A phenylalanine in a loop near the end of the target chain offers a binder a flat, nonpolar ring to lean on, close to the face of the target's first helix. The target is the UPF0102 protein GJS41_04685 from an unclassified Kangiella, and the binder is a nanobody. Every structure and outcome here is a computed prediction, and none is measured in an experiment.

Target sequence: MEKDSQAIGQVAEAWCKDYLCTKGLQFVEQNYHSRFGEIDLIFLDCNSDPETLVFVEVRYRANSDYGTGSETVTIYKQQKLIKTAQVFLQKERGFLNYNARFDVVSISSANDNKESFEADWQSNAFQANAW

Starting nanobody: EVQLVESGGGLVQPGGSLRLSCAASGGTFSTDFDGWFRQAPGKEREFVAAILWNPMIRAYADSVKGRFTISADNSKNTAYLQMNSLKPEDTAVYYCAKFDKDGNGDWGQGTLVTVSS

Predicted starting complex, target first:
């Protein structure tokens, strides 16, 4: 079970990276660590004005989890993501003129006999209370 | 009781190629995706490649993109990992896994790949 969960998470992140690239985002970094936490994926949205740095949390949603509330990112996780994003921005001063946002992408198996993966991409899923 | 058996591992020189196979037997299993993972001595197991079904989508770890190709022959219940331009860093035990829609996986026993001169 623990072995399966870690493996699935890695597949979901790899899939999500390619998925977001097909949607026109430019890949910047993955698995960015700080003492506060980790950000799964970091992208640049060059089509927005001003251009926007996108911090992405990837989640895999099993069929048994559907509709339970486990689809949401907890307040504690949001705080860790925000702090980690702040560390990234302090180190990567080249992004000072960019907007920043936090997205959540939930990946699940399709349930309707089509046997494909689905992405539920929530742009701007939560906001920093204070930067 | 699905059983997965990896084969095709061995010793190869840097720049060489190997093809790993993962044969499934022991029943019918509804598979959402097939995956390859590897574990080097003293390291955590890491993702290598996956093939997701319907529609067929392939995903790869950055460290192997352009060098490794995942494929499958469903008539033989077999998944493959073609490994080209092998490097010493690719040395590891390689595991295949098959996962259903609920996230339950079956894993093979592993096959050792050693890349050394």
């Amino acid at each position: 079970m623990e072995k399966d969960s870690q493996a699935i998470g890695q597949v979901a992140e790899a899939w999500c990276k390619d998925y977001l690239c097909t949607k026109g985002l430019q890949f910047v970094e993955q698995n960015y660590h700080s003492r506060f936490g980790e950000i799964d994926l970091i992208f640049l949205d060059c089509n927005s004005d001003p251009e926007t740095l996108v911090f992405v949390e990837v989640r895999y949603r099993a069929n048994s989890d559907y509709g339970t509330g486990s689809e949401t990112v907890t307040i504690y996780k949001q705080q860790k993501l925000i702090k980690t994003a702040q560390v990234f921005l302090q180190k990567e001063r080249g992004f000072l003129n960019y907007n920043a946002r936090f997205d959540v992408v939930s990946i699940s198996s399709a349930n309707d006999n089509k046997e494909s993966f689905e992405a539920d991409w929530q742009s701007n899923a939560f906001q920093a209370n204070a930067w | 009781e699905v059983q997965l058996v990896e084969s095709g591992g061995g010793l190869v020189q840097p720049g060489g190629s190997l093809r790993l196979s993962c044969a499934a037997s022991g029943g019918t299993f509804s598979t959402d995706f097939d995956g390859w993972f590897r574990q080097a001595p003293g390291k955590e197991r890491e993702f290598v490649a996956a093939i997701l079904w319907n529609p067929m989508i392939r995903a790869y770890a950055d460290s192997v993109k352009g060098r490794f190709t995942i494929s499958a022959d469903n008539s033989k219940n077999t998944a493959y990992l073609q490994m080209n331009s092998l490097k010493p860093e690719d040395t590891a035990v390689y595991y295949c896994a098959k996962f259903d829609k609920d996230g339950n996986g079956d894993w093979g026993q592993g096959t050792l790949v050693t890349v050394s001169s």

Numbering runs sequentially along each chain and follows no antibody scheme. That phenylalanine is target F117, and binder F33 and L52 rest against it. The nanobody's framework covers the helix with F37, F47 and W107, while its D62 and K65 form salt bridges with target K17 and D18. Each mutant is compared with the baseline, the best design so far, which at first is the starting nanobody. All substitutions are in the binder.

Q: What happens with F33->S/L52->R, in CDR1 and CDR2?

A: Predicted affinity decreases, and the baseline stays. Binder F33 lies against target V11 and F117, and binder L52 against target W15 and F117. The mutant cannot be placed reliably, but a small hydroxyl and a charged side chain are probably poor covers for this nonpolar patch.

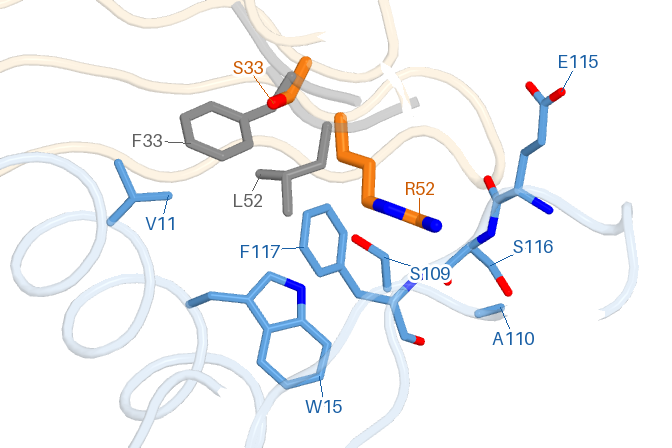
F33->S/L52->R is overlaid on the baseline pose near target V11, W15 and F117, with old side chains gray, new ones orange and target residues blue. Dashes in these pictures mark polar contacts in a single prediction; the text goes by what most predictions agree on, which may be fewer bonds.

Q: How does F99->L/G103->K, both in CDR3, fare?

A: The modelled interface deteriorates, so neither is kept. Binder F99 rests on target D4 and I8, which binder G103 only grazes. With the new pose uncertain, we can only suspect the lost ring, or the cost of putting a charge beside an isoleucine.

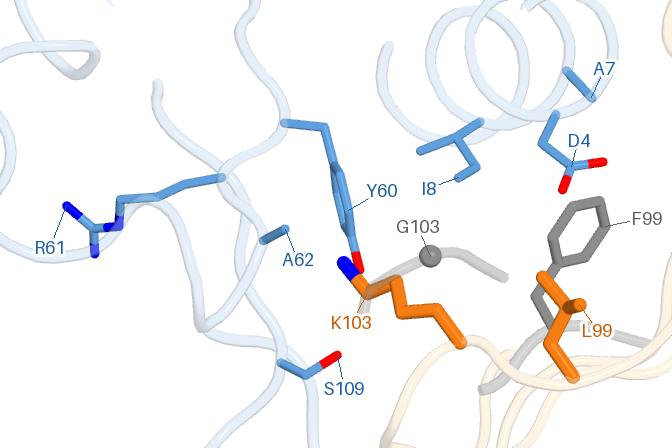
F99->L/G103->K is overlaid on the baseline pose beside target D4, I8 and Y60.

Q: What about F33->Y/G105->D, in CDR1 and CDR3?

A: This pair decreases predicted affinity and is dropped. Binder F33 sits among the nonpolar target V11 and F117, and the backbone of binder G105 hydrogen bonds to target D4. No dependable pose emerges. Tyrosine may bury an unpaired hydroxyl, or aspartate may repel the acidic D4.

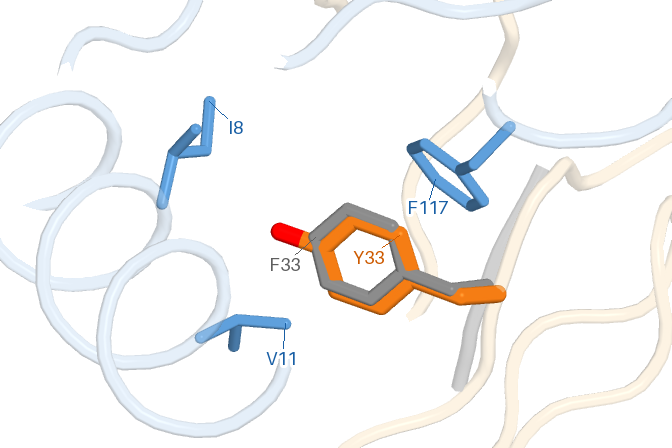
F33->Y is superimposed on the baseline pose with target I8, V11 and F117.

Q: Suppose the substitutions are P55->R/G105->S, in CDR2 and CDR3?

A: Predicted affinity is about the same, and the baseline stands. Binder P55 touches target S116, whereas arginine finds no lasting partner. Binder S105 trades glycine's bond to target D4 for hydrogen bonds with the backbone of target E2. Elsewhere, binder L52 reaches target S116 and binder K101 bonds to target N63, while binder R45 and F99 lose their packing on target K3 and D4, respectively. Gains and losses plausibly cancel.

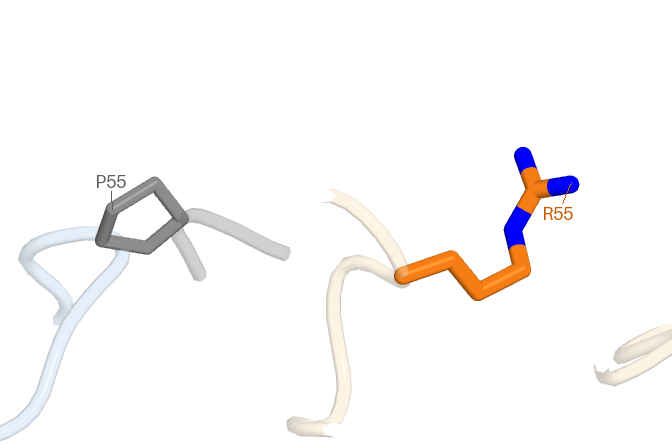
P55->R is shown with the earlier binder laid onto the mutant's pose and no target residue near enough to draw.

Q: What does L52->F/N104->F, in CDR2 and CDR3, do?

A: It leaves predicted affinity roughly unchanged and is not adopted. Binder L52 contacts target W15 and F117, while binder N104 merely brushes target D4. Phenylalanine keeps position 52 nonpolar, which may explain the tolerance, though the pose is too uncertain to say.

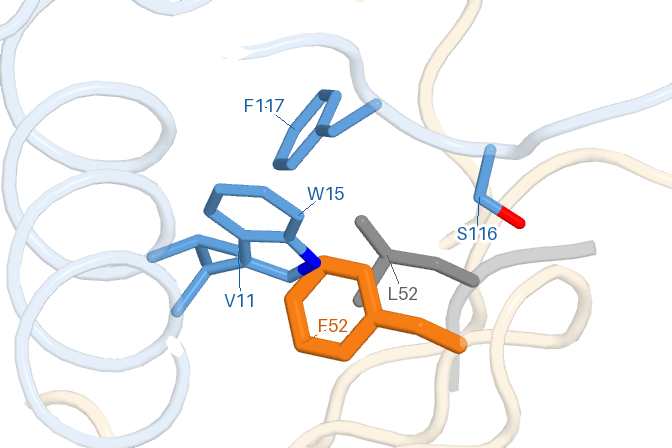
L52->F appears with target V11, W15, S116 and F117.

Q: And G103->D/G105->D, within CDR3?

A: Predicted affinity decreases, leaving the baseline in place. Both glycines lie by target D4, and binder G105 bonds to it through its backbone. Two more carboxylates there would be expected to repel it, although no trustworthy pose confirms this.

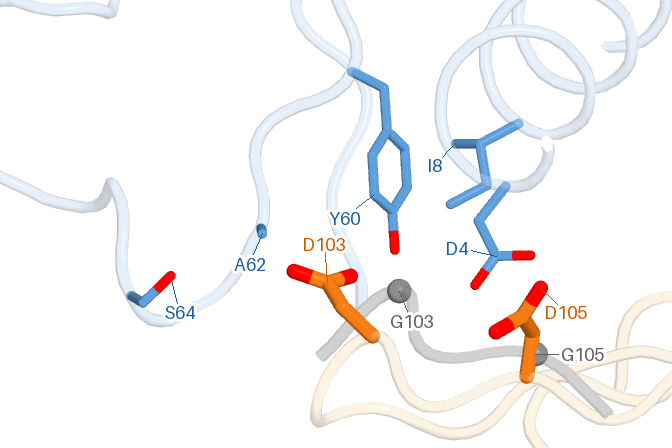
G103->D/G105->D is laid onto the baseline pose near target D4, I8 and Y60.

Q: Where does L52->S/G105->H take the design?

A: The modelled interface deteriorates, and the mutant is set aside. Its contacts are unresolved. Serine seems too small to replace leucine against target W15 and F117, and histidine may crowd the place where the binder backbone meets target D4.

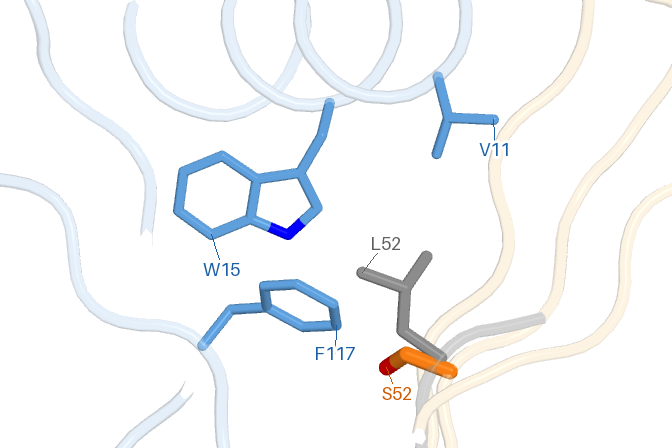
L52->S is overlaid on the baseline pose with target V11, W15 and F117.

Q: What would you expect from P55->D/G105->H?

A: Predicted affinity decreases, so the baseline holds. The substitutions replace a proline resting on target S116 and the glycine bonded to target D4, and the mutant has no clear placement. Aspartate might be unwelcome near target E115, but its effect cannot be separated from the histidine's.

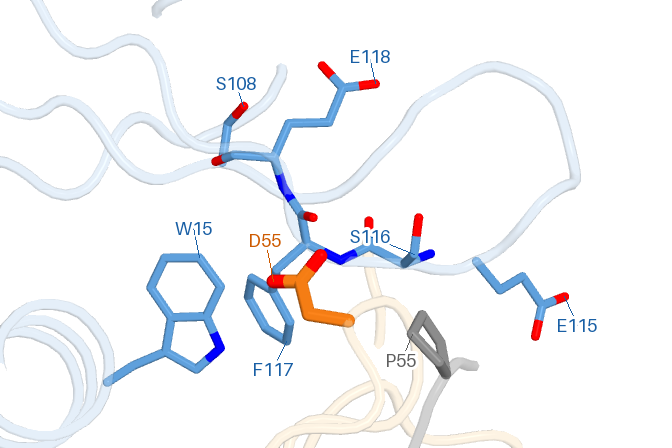
P55->D is superimposed on the baseline pose near target E115, S116 and F117.

Q: How about A59->G/N104->D, in CDR2 and CDR3?

A: The modelled interface deteriorates, and both are discarded. Binder A59 only skims target A14, as binder N104 does target D4. Such faint contacts and an uncertain new pose do not explain the result, though a looser backbone or charge repulsion could contribute.

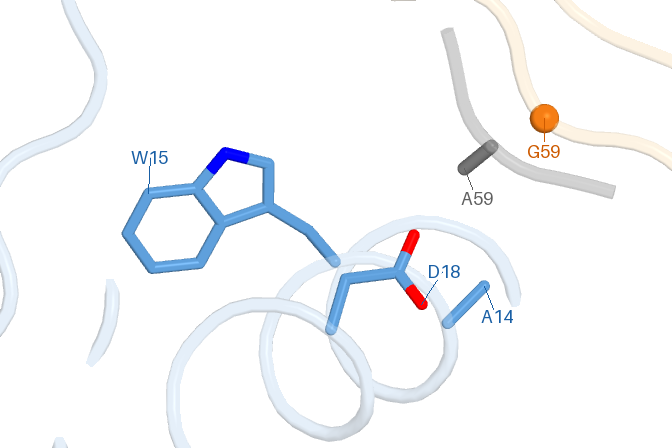
A59->G is shown beside target A14, W15 and D18.

Q: What follows from F99->L/G103->A?

A: Predicted affinity decreases, and the baseline is unchanged. The mutant's position on the target is unreliable. Leucine at 99 now accompanies a loss with either lysine or alanine at 103, which suggests, without proving, that the ring against target D4 and I8 matters.

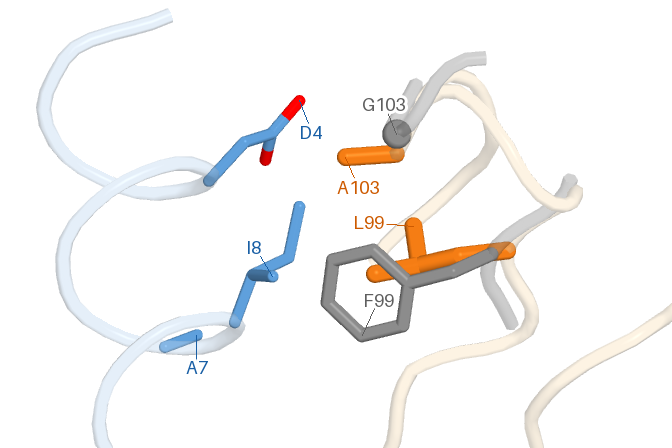
F99->L/G103->A is laid onto the baseline pose with target D4, A7 and I8.

Q: How does the design respond to N54->R/K101->V, in CDR2 and CDR3?

A: Its modelled interface deteriorates, so the pair is dropped. Binder N54 lies against target E115 and shares a backbone hydrogen bond with target S116, while binder K101 lightly touches target residues including S109 and E115. Either change might disturb the fit along this loop, but there is no firm pose to check.

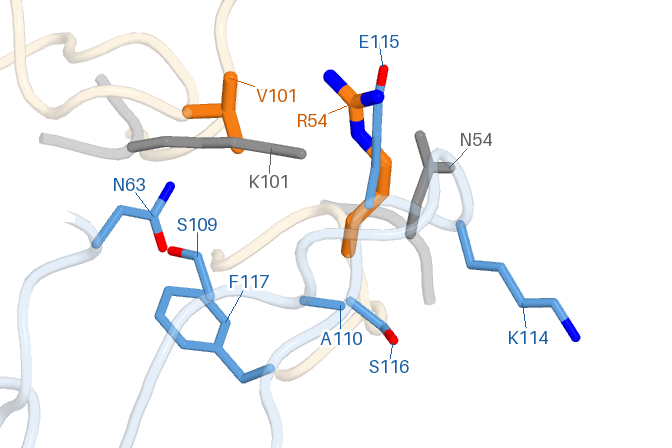
N54->R/K101->V is overlaid on the baseline pose near target S109, E115 and S116.

Q: What is the effect of F33->R/L52->K?

A: Predicted affinity decreases, and the starting nanobody remains the baseline. The new contacts cannot be trusted, but the old ones are with target V11, W15 and F117. Charged groups give up water when buried, and this patch probably offers little in return.

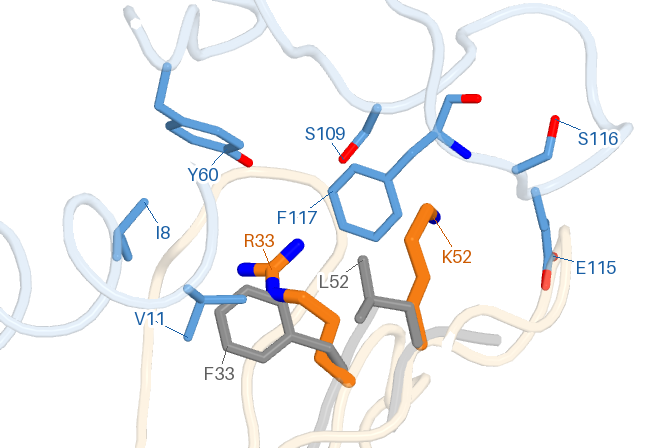
F33->R/L52->K is superimposed on the baseline pose with target I8, V11 and F117.

Q: What happens with L52->W/G103->F?

A: Predicted affinity increases greatly, and this mutant becomes the baseline. Where glycine barely reaches target D4 and I8, binder F103 nestles against target I8, Y60, R61, A62, S108 and F117. Binder W52 lies on target V11, S116 and F117, where leucine met W15 and F117. Nearby contacts shift too: binder P55 moves from target S116 to N113, binder I57 reaches target E115, and binder F37 replaces A50 against target V11.

Both new rings touch target F117, and the phenylalanine appears to fill a vacant hollow. Burying more nonpolar surface is the likely reason for the gain, but the two substitutions arrive together and neither can take sole credit.

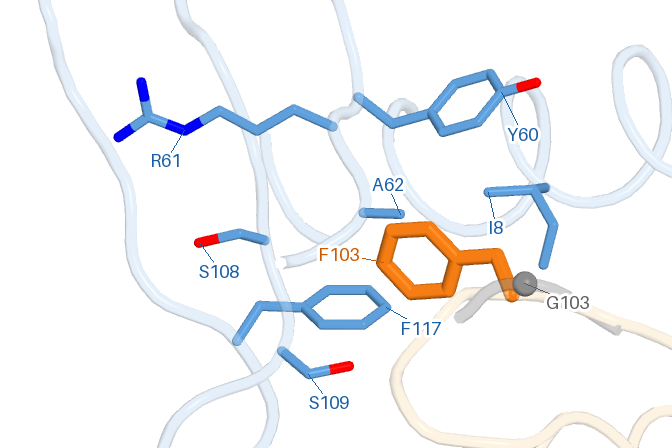
G103->F is shown among target I8, Y60, R61, A62, S108 and F117.

Q: On this baseline, what does D32->Y/P55->I, in CDR1 and CDR2, do?

A: The modelled interface improves, and both substitutions are carried forward. Binder D32 offers a hydrogen bond to target S109. Tyrosine instead packs against target S109 and F117 and bonds to the backbone of target A110 and S116, so a ring with a polar tip seems well matched to this loop. Binder I55 extends proline's contact with target N113 along K114, E115 and S116. Binder W52 also gains a bond to the target S116 backbone, while binder I57 leaves target E115.

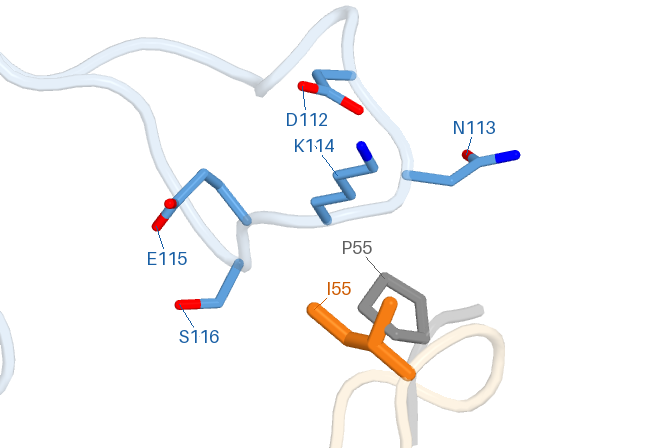
P55->I appears beside the target loop from D112 to S116.

Q: And T31->S/I55->S, in the same two loops?

A: Predicted affinity increases, making this the new baseline. Neither threonine nor serine at binder position 31 holds a stable target contact, and binder S55 keeps only target K114 of isoleucine's partners. Those direct contacts do not explain the gain. However, binder N54 now bonds to the backbone of target E115 and binder I57 returns to that residue, so a smaller side chain may let its neighbours settle.

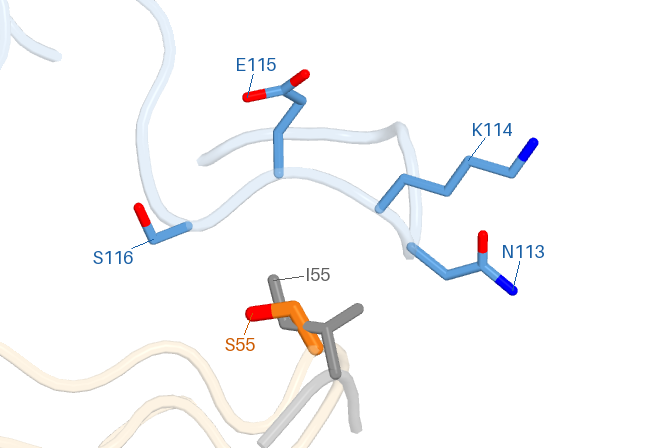
I55->S is shown with target N113, K114, E115 and S116.

Q: What comes of F103->H/G105->A, in CDR3?

A: The modelled interface deteriorates, and the baseline is retained. Binder H103 still touches target I8, Y60 and A62 but lacks phenylalanine's contacts with target R61, S108 and F117. Binder A105 loses the backbone bond to target D4 and only grazes it. The smaller, more polar ring, the missing bond or both could be responsible.

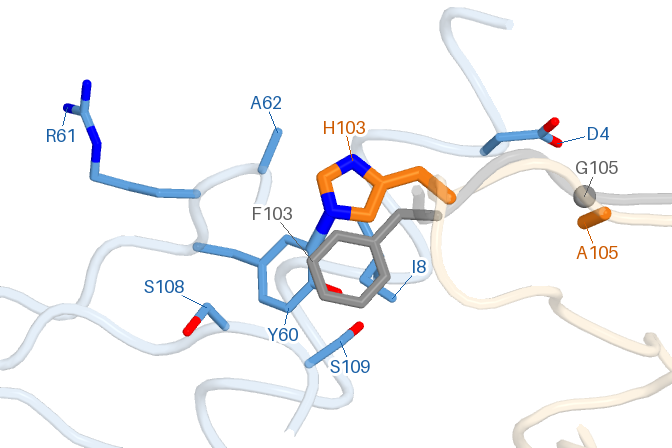
F103->H/G105->A appears with target D4, I8, Y60, R61, A62 and S108.

The best design overall carries T31->S/D32->Y/L52->W/P55->S/G103->F. Its predicted affinity is far above that of the start, and its interface is modelled with confidence.

Final sequence: EVQLVESGGGLVQPGGSLRLSCAASGGTFSSYFDGWFRQAPGKEREFVAAIWWNSMIRAYADSVKGRFTISADNSKNTAYLQMNSLKPEDTAVYYCAKFDKDFNGDWGQGTLVTVSS

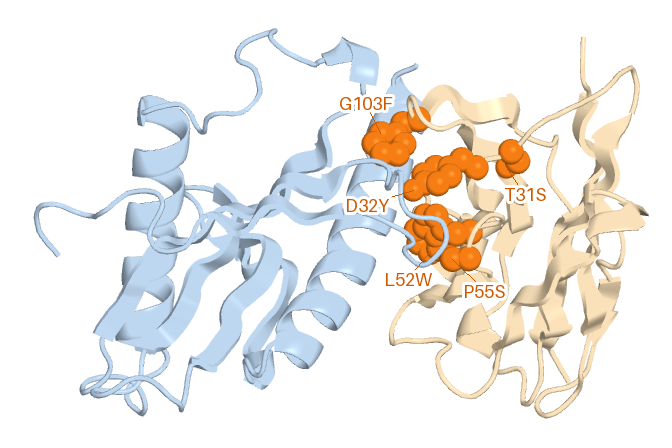
The whole final complex has the target in pale blue, the binder in pale orange and the side chains that differ from the start as orange spheres.

The predictions favor a binder that surrounds target F117 with aromatic side chains. Binder F33 and W52 connect it to target V11 on the helix, binder F103 reaches from it to target I8 and Y60, and binder Y32 adds both packing and hydrogen bonds to the target loop's backbone. Further along that loop, they favor a small serine at binder position 55, with binder N54 and I57 engaging target E115. On the helix, the favored design keeps binder F37, F47, F99 and W107 for packing, binder G105 for its backbone bond to target D4, and the salt bridges from binder D62 and K65 to target K17 and D18.

Because the substitutions come in pairs, the cautions are inferences. The predictions disfavor charged or small polar side chains at binder positions 33 and 52, leucine in place of the ring at 99, and histidine in place of phenylalanine at 103. They also disfavor new acidic groups near target D4, and every replacement tried for binder G105 except serine.